Client: What is the target, and where is its site?

Consultant: It is a DWNN domain-containing protein from Anthemideae, possibly just one domain of it. The site spans strands, loops and a little helix.

Client: Here is the target: MSIRFKFKSVIEFETLDIGRKPYISIGEVRSRIMNVKKLDNVFRKDSDLVLYDAVTGLEYGDDMFQIPTGSSLIVKRVPVEVASSAM

And the starting nanobody: QVQLVESGGGLVQAGGSLRLSCAASGYTFSIDFMGWYRQAPGKERELVAGIDLELGSTYYADSVKGRFTISRDNAKNTVYLQMNSLKPEDTAVYYCAALTLGPGSDLYWGQGTQVTVSS

Here is the predicted structure of the unmutated complex.
């Protein structure tokens, strides 16, 4: 079972394997994308990704929200605040 | 296959400056991030400075903030690290890194260049 995703600047969707799960939370999808794309090696802020439904454009703001297998997502990177990077 | 070519390392007196360069080649989709890591003897490799090539955002380790500046030349997929007010504790091997986000993406590393700051 899988979720499809792409970054906004990327042309092709790719697959995130979710094993035998019929659905997955938005928070878990975000964390898995960070890990699979090695973004956790570049940034220390796990919340730098915003997920959107690829068909409707709905922004997923609730990490506990469940999406079914076969969903397609657009992943957008959020600009890191200049003041935050000073922390 | 991304290849990273680093240059600009060397020996410099404390208080001095060096400019590192990293040119990326051999890729089939855009590079999304480039940055500099360093590794001193007996320490783990740490991120020193990075730049998001899509967003233009920059990131600095606290230990180098105000002294180091990362910049880019978009025409050449090249990034620079300007290192000013160098201290002996900046002595390390400096590695360029590049990240691609497309399918089959990975984090790519250069060979490393030695920076040695003498007192």
């Amino acid at each position: 079972m899988s979720i499809r995703f792409k970054f906004k600047s990327v042309i092709e969707f790719e697959t995130l394997d979710i094993g035998r799960k019929p659905y997955i939370s938005i928070g878990e999808v975000r964390s898995r994308i960070m890990n699979v794309k090695k973004l956790d090696n570049v940034f220390r802020k796990d919340s730098d990704l915003v997920l959107y439904d690829a068909v409707t454009g709905l922004e997923y703001g609730d990490d506990m929200f469940q999406i079914p297998t076969g969903s397609s997502l657009i992943v957008k990177r959020v600009p890191v605040e200049v003041a935050s990077s000073a922390m | 296959q991304v290849q990273l070519v680093e240059s600009g390392g060397g020996l410099v007196q404390a208080g001095g400056s060096l400019r590192l360069s990293c040119a990326a080649s051999g890729y089939t989709f855009s590079i999304d991030f480039m940055g500099w890591y360093r590794q001193a003897p007996g320490k783990e490799r740490e991120l020193v400075a990075g730049i998001d090539l899509e967003l233009g955002s920059t990131y600095y380790a606290d230990s180098v903030k105000g002294r180091f500046t990362i910049s880019r030349d978009n025409a050449k997929n090249t990034v620079y690290l300007q290192m000013n007010s160098l201290k002996p504790e900046d002595t390390a091997v400096y590695y360029c890194a590049a990240l691609t986000l497309g399918p089959g993406s990975d984090l790519y590393w250069g060979q490393g260049t030695q920076v040695t700051v003498s007192s």

Consultant: Numbering runs sequentially along each chain, without an antibody scheme. All structures and binding outcomes here are computed, not measured. The starting nanobody is our baseline, and the model cannot place it reliably on the target.

Client: Take the binder's phenylalanine 33 to alanine in CDR1 and proline 103 to glycine in CDR3, neither with established contacts. Is the target predicted to be bound less tightly?

Consultant: No, about equally tightly, by prediction. Removing a ring and loosening a loop leaves the placement just as uncertain.

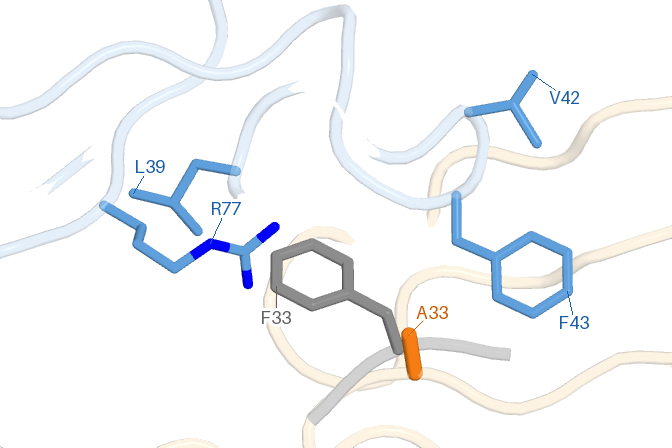
Phenylalanine 33 to alanine near the target's Leu39, Phe43 and Arg77, with the old side chain gray, the new orange and target residues blue. Dashes in these pictures mark polar contacts in a single prediction; a bond that most other predictions lack is treated as absent in the text.

Client: If aspartate 52 to glutamate and leucine 55 to phenylalanine in CDR2, plus glycine 102 to arginine in CDR3, were the only differences, would predicted binding remain the same?

Consultant: Their original contacts are unknown. No, predicted binding decreases. All three side chains grow, but without a dependable pose I cannot say which matters.

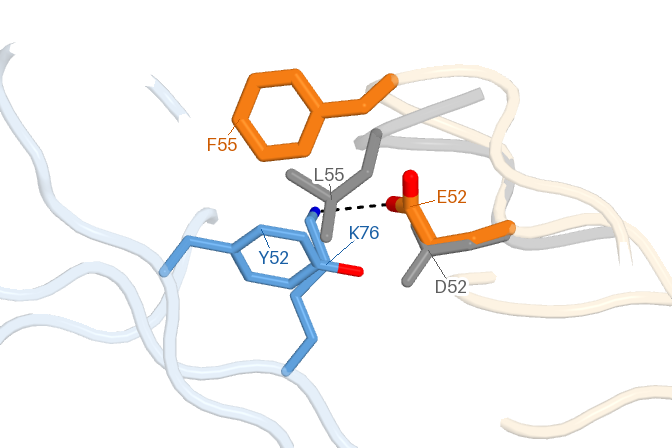
Leucine 55 to phenylalanine and aspartate 52 to glutamate near the target's Tyr52 and Lys76, with the old binder laid onto the new pose.

Client: Are leucine 55 to serine, proline 103 to aspartate and aspartate 106 to phenylalanine, again without known partners, predicted to strengthen or weaken binding?

Consultant: They are predicted to weaken it. The mutant redistributes charge and hydrophobic surface across CDR2 and CDR3, but offers no trustworthy contacts to explain why.

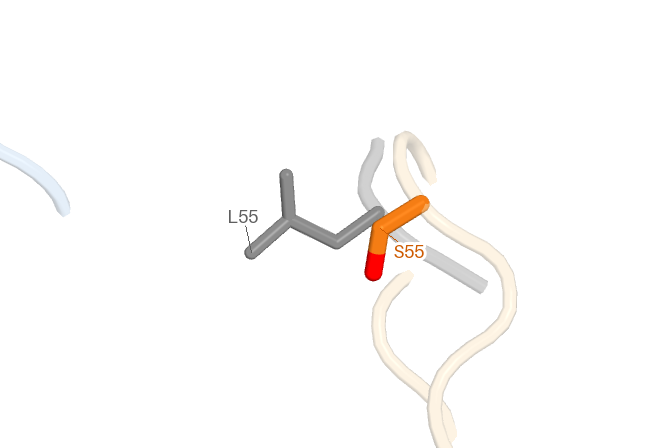
Leucine 55 to serine, with the old binder laid onto the new pose and no target residue close enough to draw.

Client: Judge tyrosine 59 to phenylalanine in CDR2 with leucine 99 to isoleucine in CDR3, both still unplaced. Does modelled binding drop?

Consultant: Yes, it drops in the prediction. One removes a hydroxyl and the other moves a branch toward the backbone. The docking remains too uncertain to blame either.

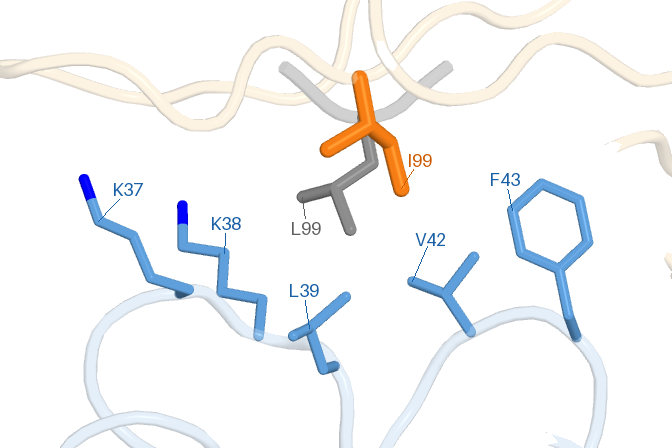
Leucine 99 to isoleucine near the target's Lys38, Leu39 and Phe43.

Client: Is aspartate 52 to tyrosine alone a predicted improvement on the baseline, where that aspartate has no defined partner?

Consultant: No, a predicted step backward. This position seems to prefer the small acid to a large ring, though no reliable pose shows why.

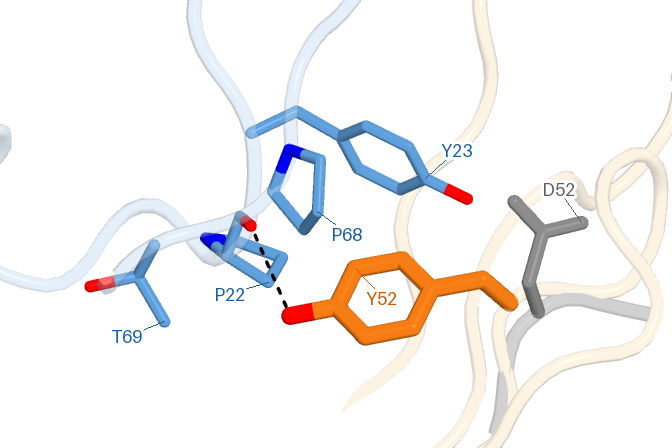
Aspartate 52 to tyrosine near the target's Pro22, Tyr23, Pro68 and Thr69, with the old binder laid onto the new pose.

Client: Is a mutant with aspartate 52 to asparagine, leucine 99 to phenylalanine and aspartate 106 to glutamate expected to bind worse?

Consultant: None has settled contacts beforehand. Yes, worse, according to the model. It loses a charge and enlarges two side chains, and its placement stays unresolved.

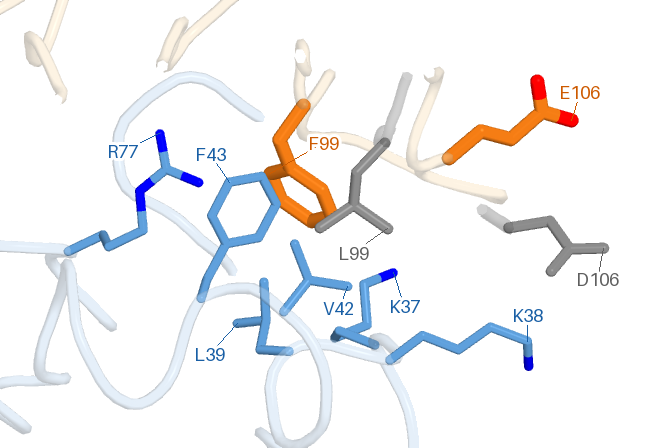
Leucine 99 to phenylalanine and aspartate 106 to glutamate near the target's Lys37, Lys38 and Phe43.

Client: Is the target expected to be held less tightly after threonine 58 to glutamate, at a CDR2 position with no known contact?

Consultant: No, predicted binding is about equally tight. The added charge finds no partner I can trust, and the baseline stays.

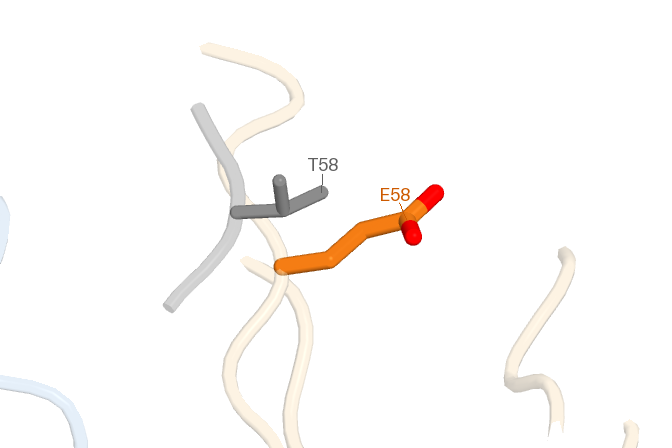
Threonine 58 to glutamate, with no target residue near enough to draw.

Client: With only leucine 99 to valine and glycine 102 to histidine changed, would computed binding remain the same?

Consultant: Their starting contacts are undefined. No, it is expected to decrease. Shortening one CDR3 side chain and adding a ring nearby yields no credible pose, so the cause is unclear.

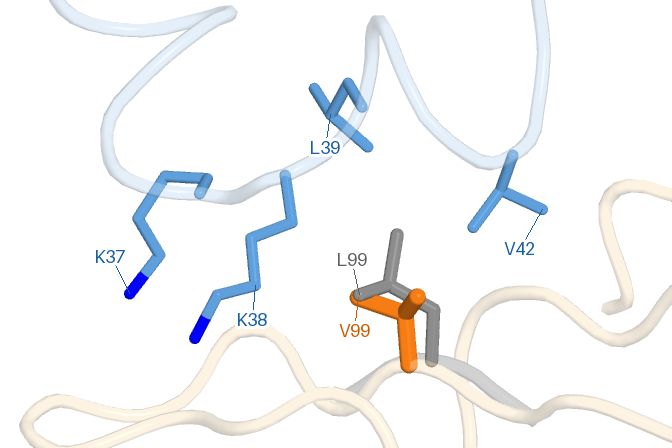
Leucine 99 to valine near the target's Lys37, Lys38, Leu39 and Val42.

Client: Next come serine 30 to tyrosine in CDR1, tyrosine 59 to phenylalanine and aspartate 106 to asparagine, none with known contacts. Do they strengthen or weaken predicted binding?

Consultant: They are predicted to strengthen it, and this mutant becomes the baseline. The binder now settles into place, its Asn106 hydrogen bonding to the target's Lys38 and the backbone of Lys37. Its Tyr30 and Phe59 touch nothing consistently. Unlike aspartate, an amide can donate a hydrogen bond to a backbone carbonyl, which may help, but the three mutations share the credit.

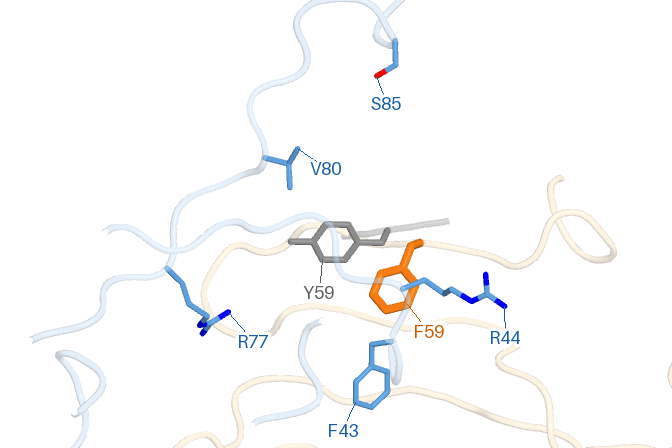
Tyrosine 59 to phenylalanine near the target's Phe43, Arg44 and Arg77.

Client: Judge phenylalanine 33 to histidine with glycine 102 to arginine. Does modelled binding drop?

Consultant: In the baseline, Phe33 rests against the target's Leu39, Phe43 and Arg77, while Gly102 hydrogen bonds through its backbone to the target's Lys37. No, predicted binding climbs sharply, and both mutations carry forward. His33 still lies against Phe43 and adds a hydrogen bond to the target's Asp46; Arg102 keeps the backbone bond. The binder's Tyr30, Asp52 and Leu99 gain packing against the target's Val10, Asp46 and Lys38 respectively, while its Leu101 leaves Arg77. A polar ring plausibly suits this boundary between hydrophobic and acidic surface, though the arginine may contribute too.

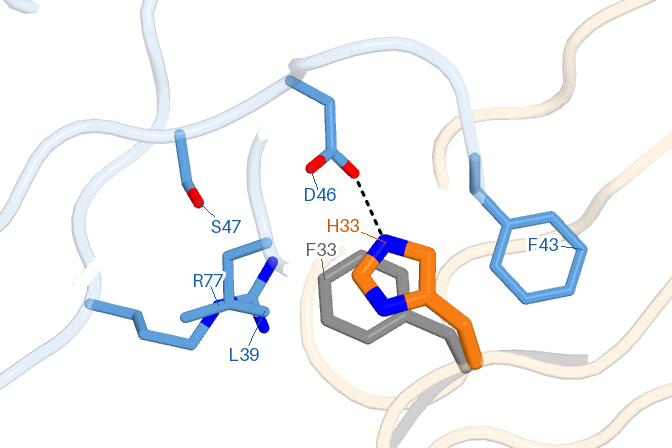
Phenylalanine 33 to histidine near the target's Leu39, Phe43, Asp46 and Arg77.

Client: The binder's Leu55 leans on the target's Arg77 and Pro79. Is leucine 55 to tryptophan a predicted improvement?

Consultant: No, a large predicted step backward. The model loses track of where the binder sits. Leucine's shape probably fits this strand in a way the broad indole cannot.

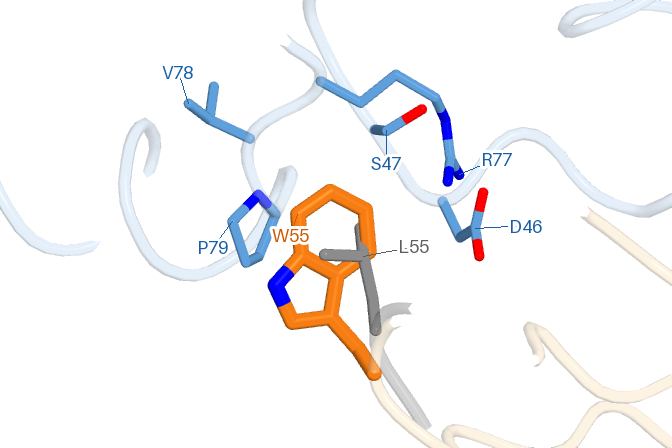
Leucine 55 to tryptophan near the target's Arg77, Val78 and Pro79, with the mutant laid onto the earlier pose.

Client: Is histidine 33 to methionine, at the position touching the target's Phe43 and Asp46, expected to make binding worse?

Consultant: Yes, far worse in the model. Met33 packs against the target's Leu39 and Phe43 but cannot keep the hydrogen bond to Asp46. The binder's Leu101 regains Arg77, yet its Tyr30 loses Val10, its Asp52 loses packing on Asp46, and its Asn106 loses the Lys37 backbone bond. I infer that histidine's polar contact helps align the wider interface, and hydrophobic packing alone cannot replace it.

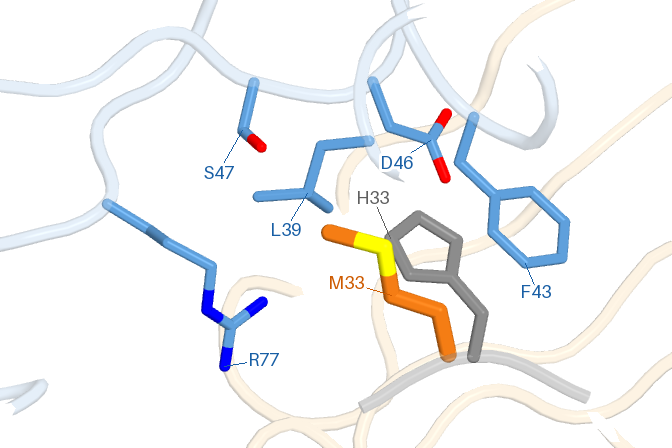
Histidine 33 to methionine near the target's Leu39, Phe43 and Asp46.

Client: The binder's Glu54 in CDR2 forms a salt bridge with the target's Arg77. Will predicted binding be less tight after glutamate 54 to tryptophan?

Consultant: Yes, much less tight, by prediction, and the pose becomes unreliable. Tryptophan can stack against arginine, but here that apparently does not substitute for an opposite charge.

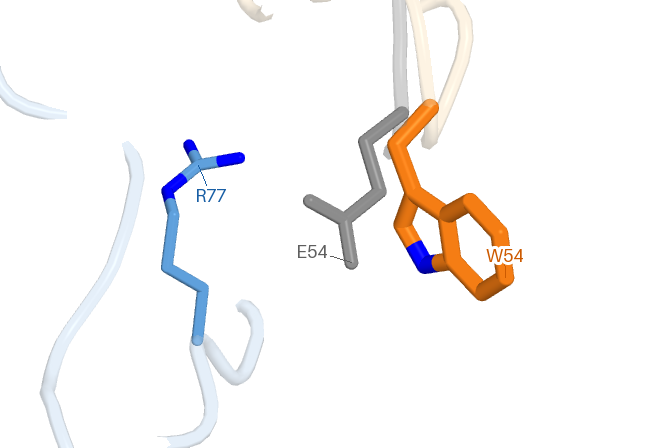
Glutamate 54 to tryptophan near the target's Arg77, with the mutant laid onto the earlier pose.

Client: If phenylalanine 59 to leucine and leucine 101 to valine were the only differences, would modelled binding remain the same?

Consultant: Phe59 lies against the target's Arg44. Leu101 nestles against the target's Phe7 and Leu39, with a backbone hydrogen bond to Lys37. No, computed binding decreases greatly, with no dependable placement left. Leucine lacks a flat face for the arginine, and valine may fall short of the hydrophobic patch. Either or both could be responsible.

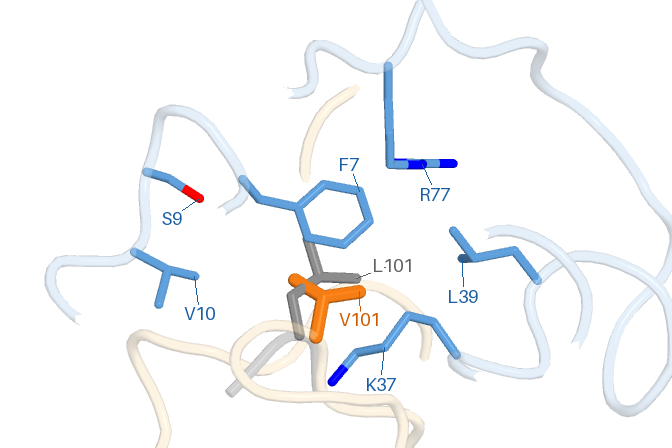
Leucine 101 to valine near the target's Phe7, Lys37 and Leu39, with the mutant laid onto the earlier pose.

Client: Is histidine 33 to alanine expected to strengthen or weaken binding, given those contacts with the target's Phe43 and Asp46?

Consultant: It is predicted to weaken it severely, leaving the docking uncertain. A methyl group offers neither the ring's packing nor its hydrogen bond. Alanine makes little difference in the earlier double mutant, presumably because there is no settled interface to lose.

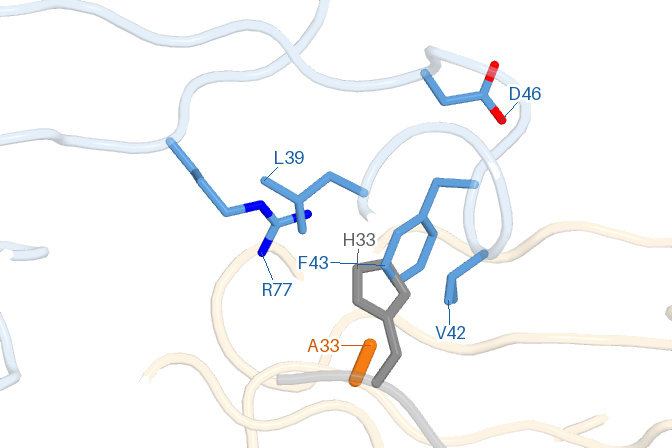
Histidine 33 to alanine near the target's Leu39, Phe43 and Asp46.

Client: Judge tyrosine 30 to leucine, glutamate 54 to glutamine and leucine 101 to phenylalanine together. Does computed binding drop?

Consultant: Tyr30 touches the target's Val10, Glu54 pairs with its Arg77, and Leu101 meets its Phe7, Leu39 and Lys37. Yes, predicted binding drops steeply, and no convincing pose survives. Glutamine removes the salt bridge's charge, phenylalanine may crowd the patch, and leucine may miss Val10. Their effects cannot be separated.

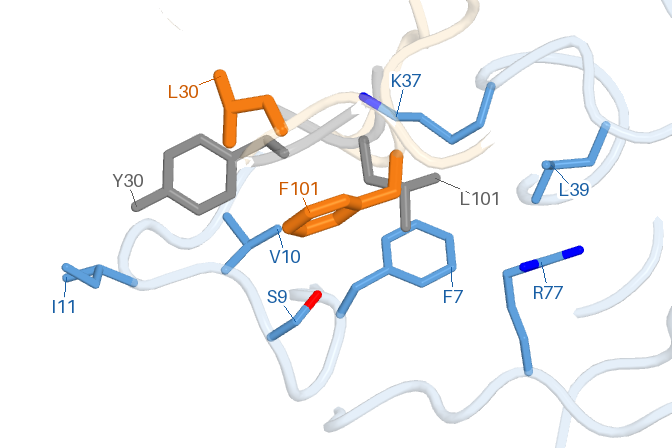
Leucine 101 to phenylalanine and tyrosine 30 to leucine near the target's Phe7, Val10 and Leu39, with the mutant laid onto the earlier pose.

Client: The binder's Phe29 in CDR1 only grazes the target's Ser9. Is phenylalanine 29 to glycine expected to be an improvement?

Consultant: Yes, a predicted improvement, and it becomes the baseline. Gly29 makes no lasting contact itself, but the neighboring Tyr30 now also packs against the target's Ser9, and the binder's Leu101 reaches Arg77 again. The benefit looks indirect: a smaller, more flexible residue may let the loop settle closer.

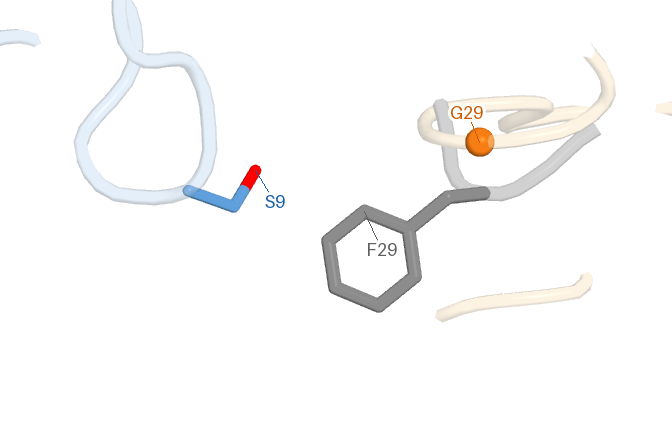
Phenylalanine 29 to glycine near the target's Ser9.

Client: Are glutamate 54 to lysine, leucine 99 to isoleucine and proline 103 to leucine going to make predicted binding worse?

Consultant: Glu54 pairs with the target's Arg77, Leu99 sits against its Lys38 and Phe43, and Pro103 against its Glu12 and Glu14. Yes, far worse by prediction, with no clear placement. Lysine would put a positive charge beside arginine, consistent with the other losses at position 54. Altered branching and the loss of proline's rigidity could also disturb CDR3.

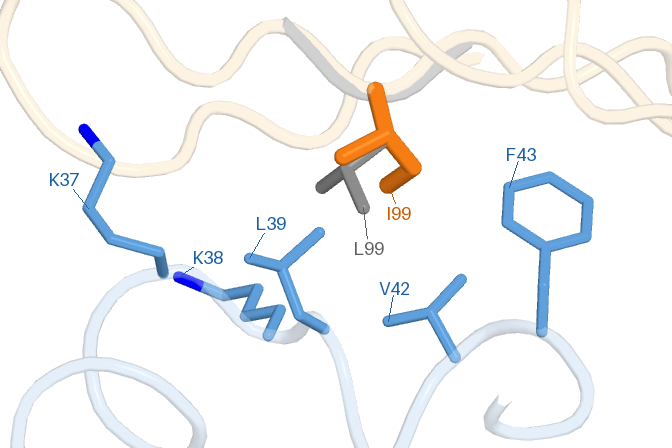
Leucine 99 to isoleucine near the target's Lys38, Leu39 and Phe43, with the mutant laid onto the earlier pose.

Client: Is the target predicted to be bound less tightly after aspartate 52 to glycine, leucine 99 to valine and leucine 107 to isoleucine?

Consultant: Asp52 forms a salt bridge with the target's Arg77 and lies against its Asp46 despite their like charges. Leu99 touches the target's Lys38 and Phe43, and Leu107 in CDR3 its Lys38 and Val42. Yes, far less tightly in the model, which no longer places the binder reliably. Any relief from repulsion seems outweighed by losing the salt bridge, reshaping the leucine contacts, or both.

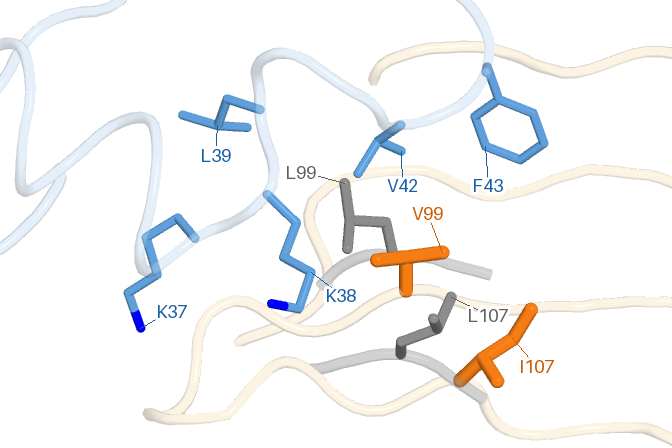
Leucine 99 to valine and leucine 107 to isoleucine near the target's Lys38, Val42 and Phe43.

Client: Which design comes out best overall?

Consultant: The one carrying Gly29, Tyr30, His33, Phe59, Arg102 and Asn106. It is predicted to bind far better than the start, with a confidently modelled interface.

Its sequence is: QVQLVESGGGLVQAGGSLRLSCAASGYTGYIDHMGWYRQAPGKERELVAGIDLELGSTFYADSVKGRFTISRDNAKNTVYLQMNSLKPEDTAVYYCAALTLRPGSNLYWGQGTQVTVSS

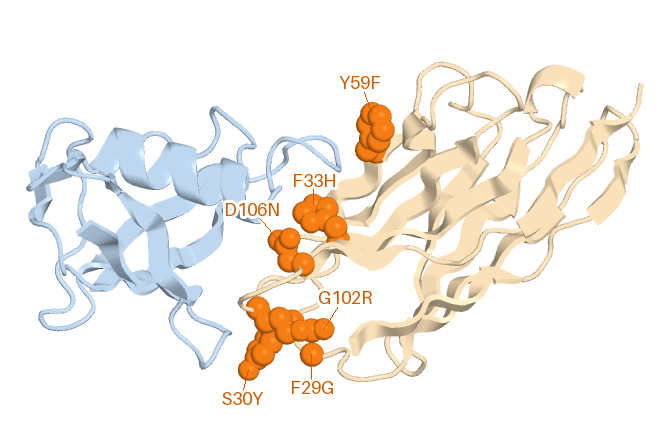
The whole final complex, with the target pale blue, the binder pale orange and side chains that differ from the start as orange spheres.

Client: So what does this target want from a binder?

Consultant: The predictions favor a hydrophobic center with well-placed polar partners. Single mutations best support the binder's His33, which bridges the target's Phe43 and Asp46; Glu54, which joins Asp32 and Asp52 around the target's Arg77; Leu55 against the target's Pro79; and glycine at 29, beside Tyr30.

In CDR3 they favor leucines at 99, 101 and 107, covering the target's Phe7, Lys38, Leu39, Val42 and Phe43, with Asn106 and the backbone at 101 and 102 hydrogen bonding to its Lys37. The binder's Pro103 and Phe59 add packing, as do framework Tyr37 and Leu47. These preferences are less certain, since the positions change only in combination or not at all.

The predictions argue against purely hydrophobic replacements for His33, removing the acids facing Arg77, tryptophan at 54 or 55, and reshaping the CDR3 leucines.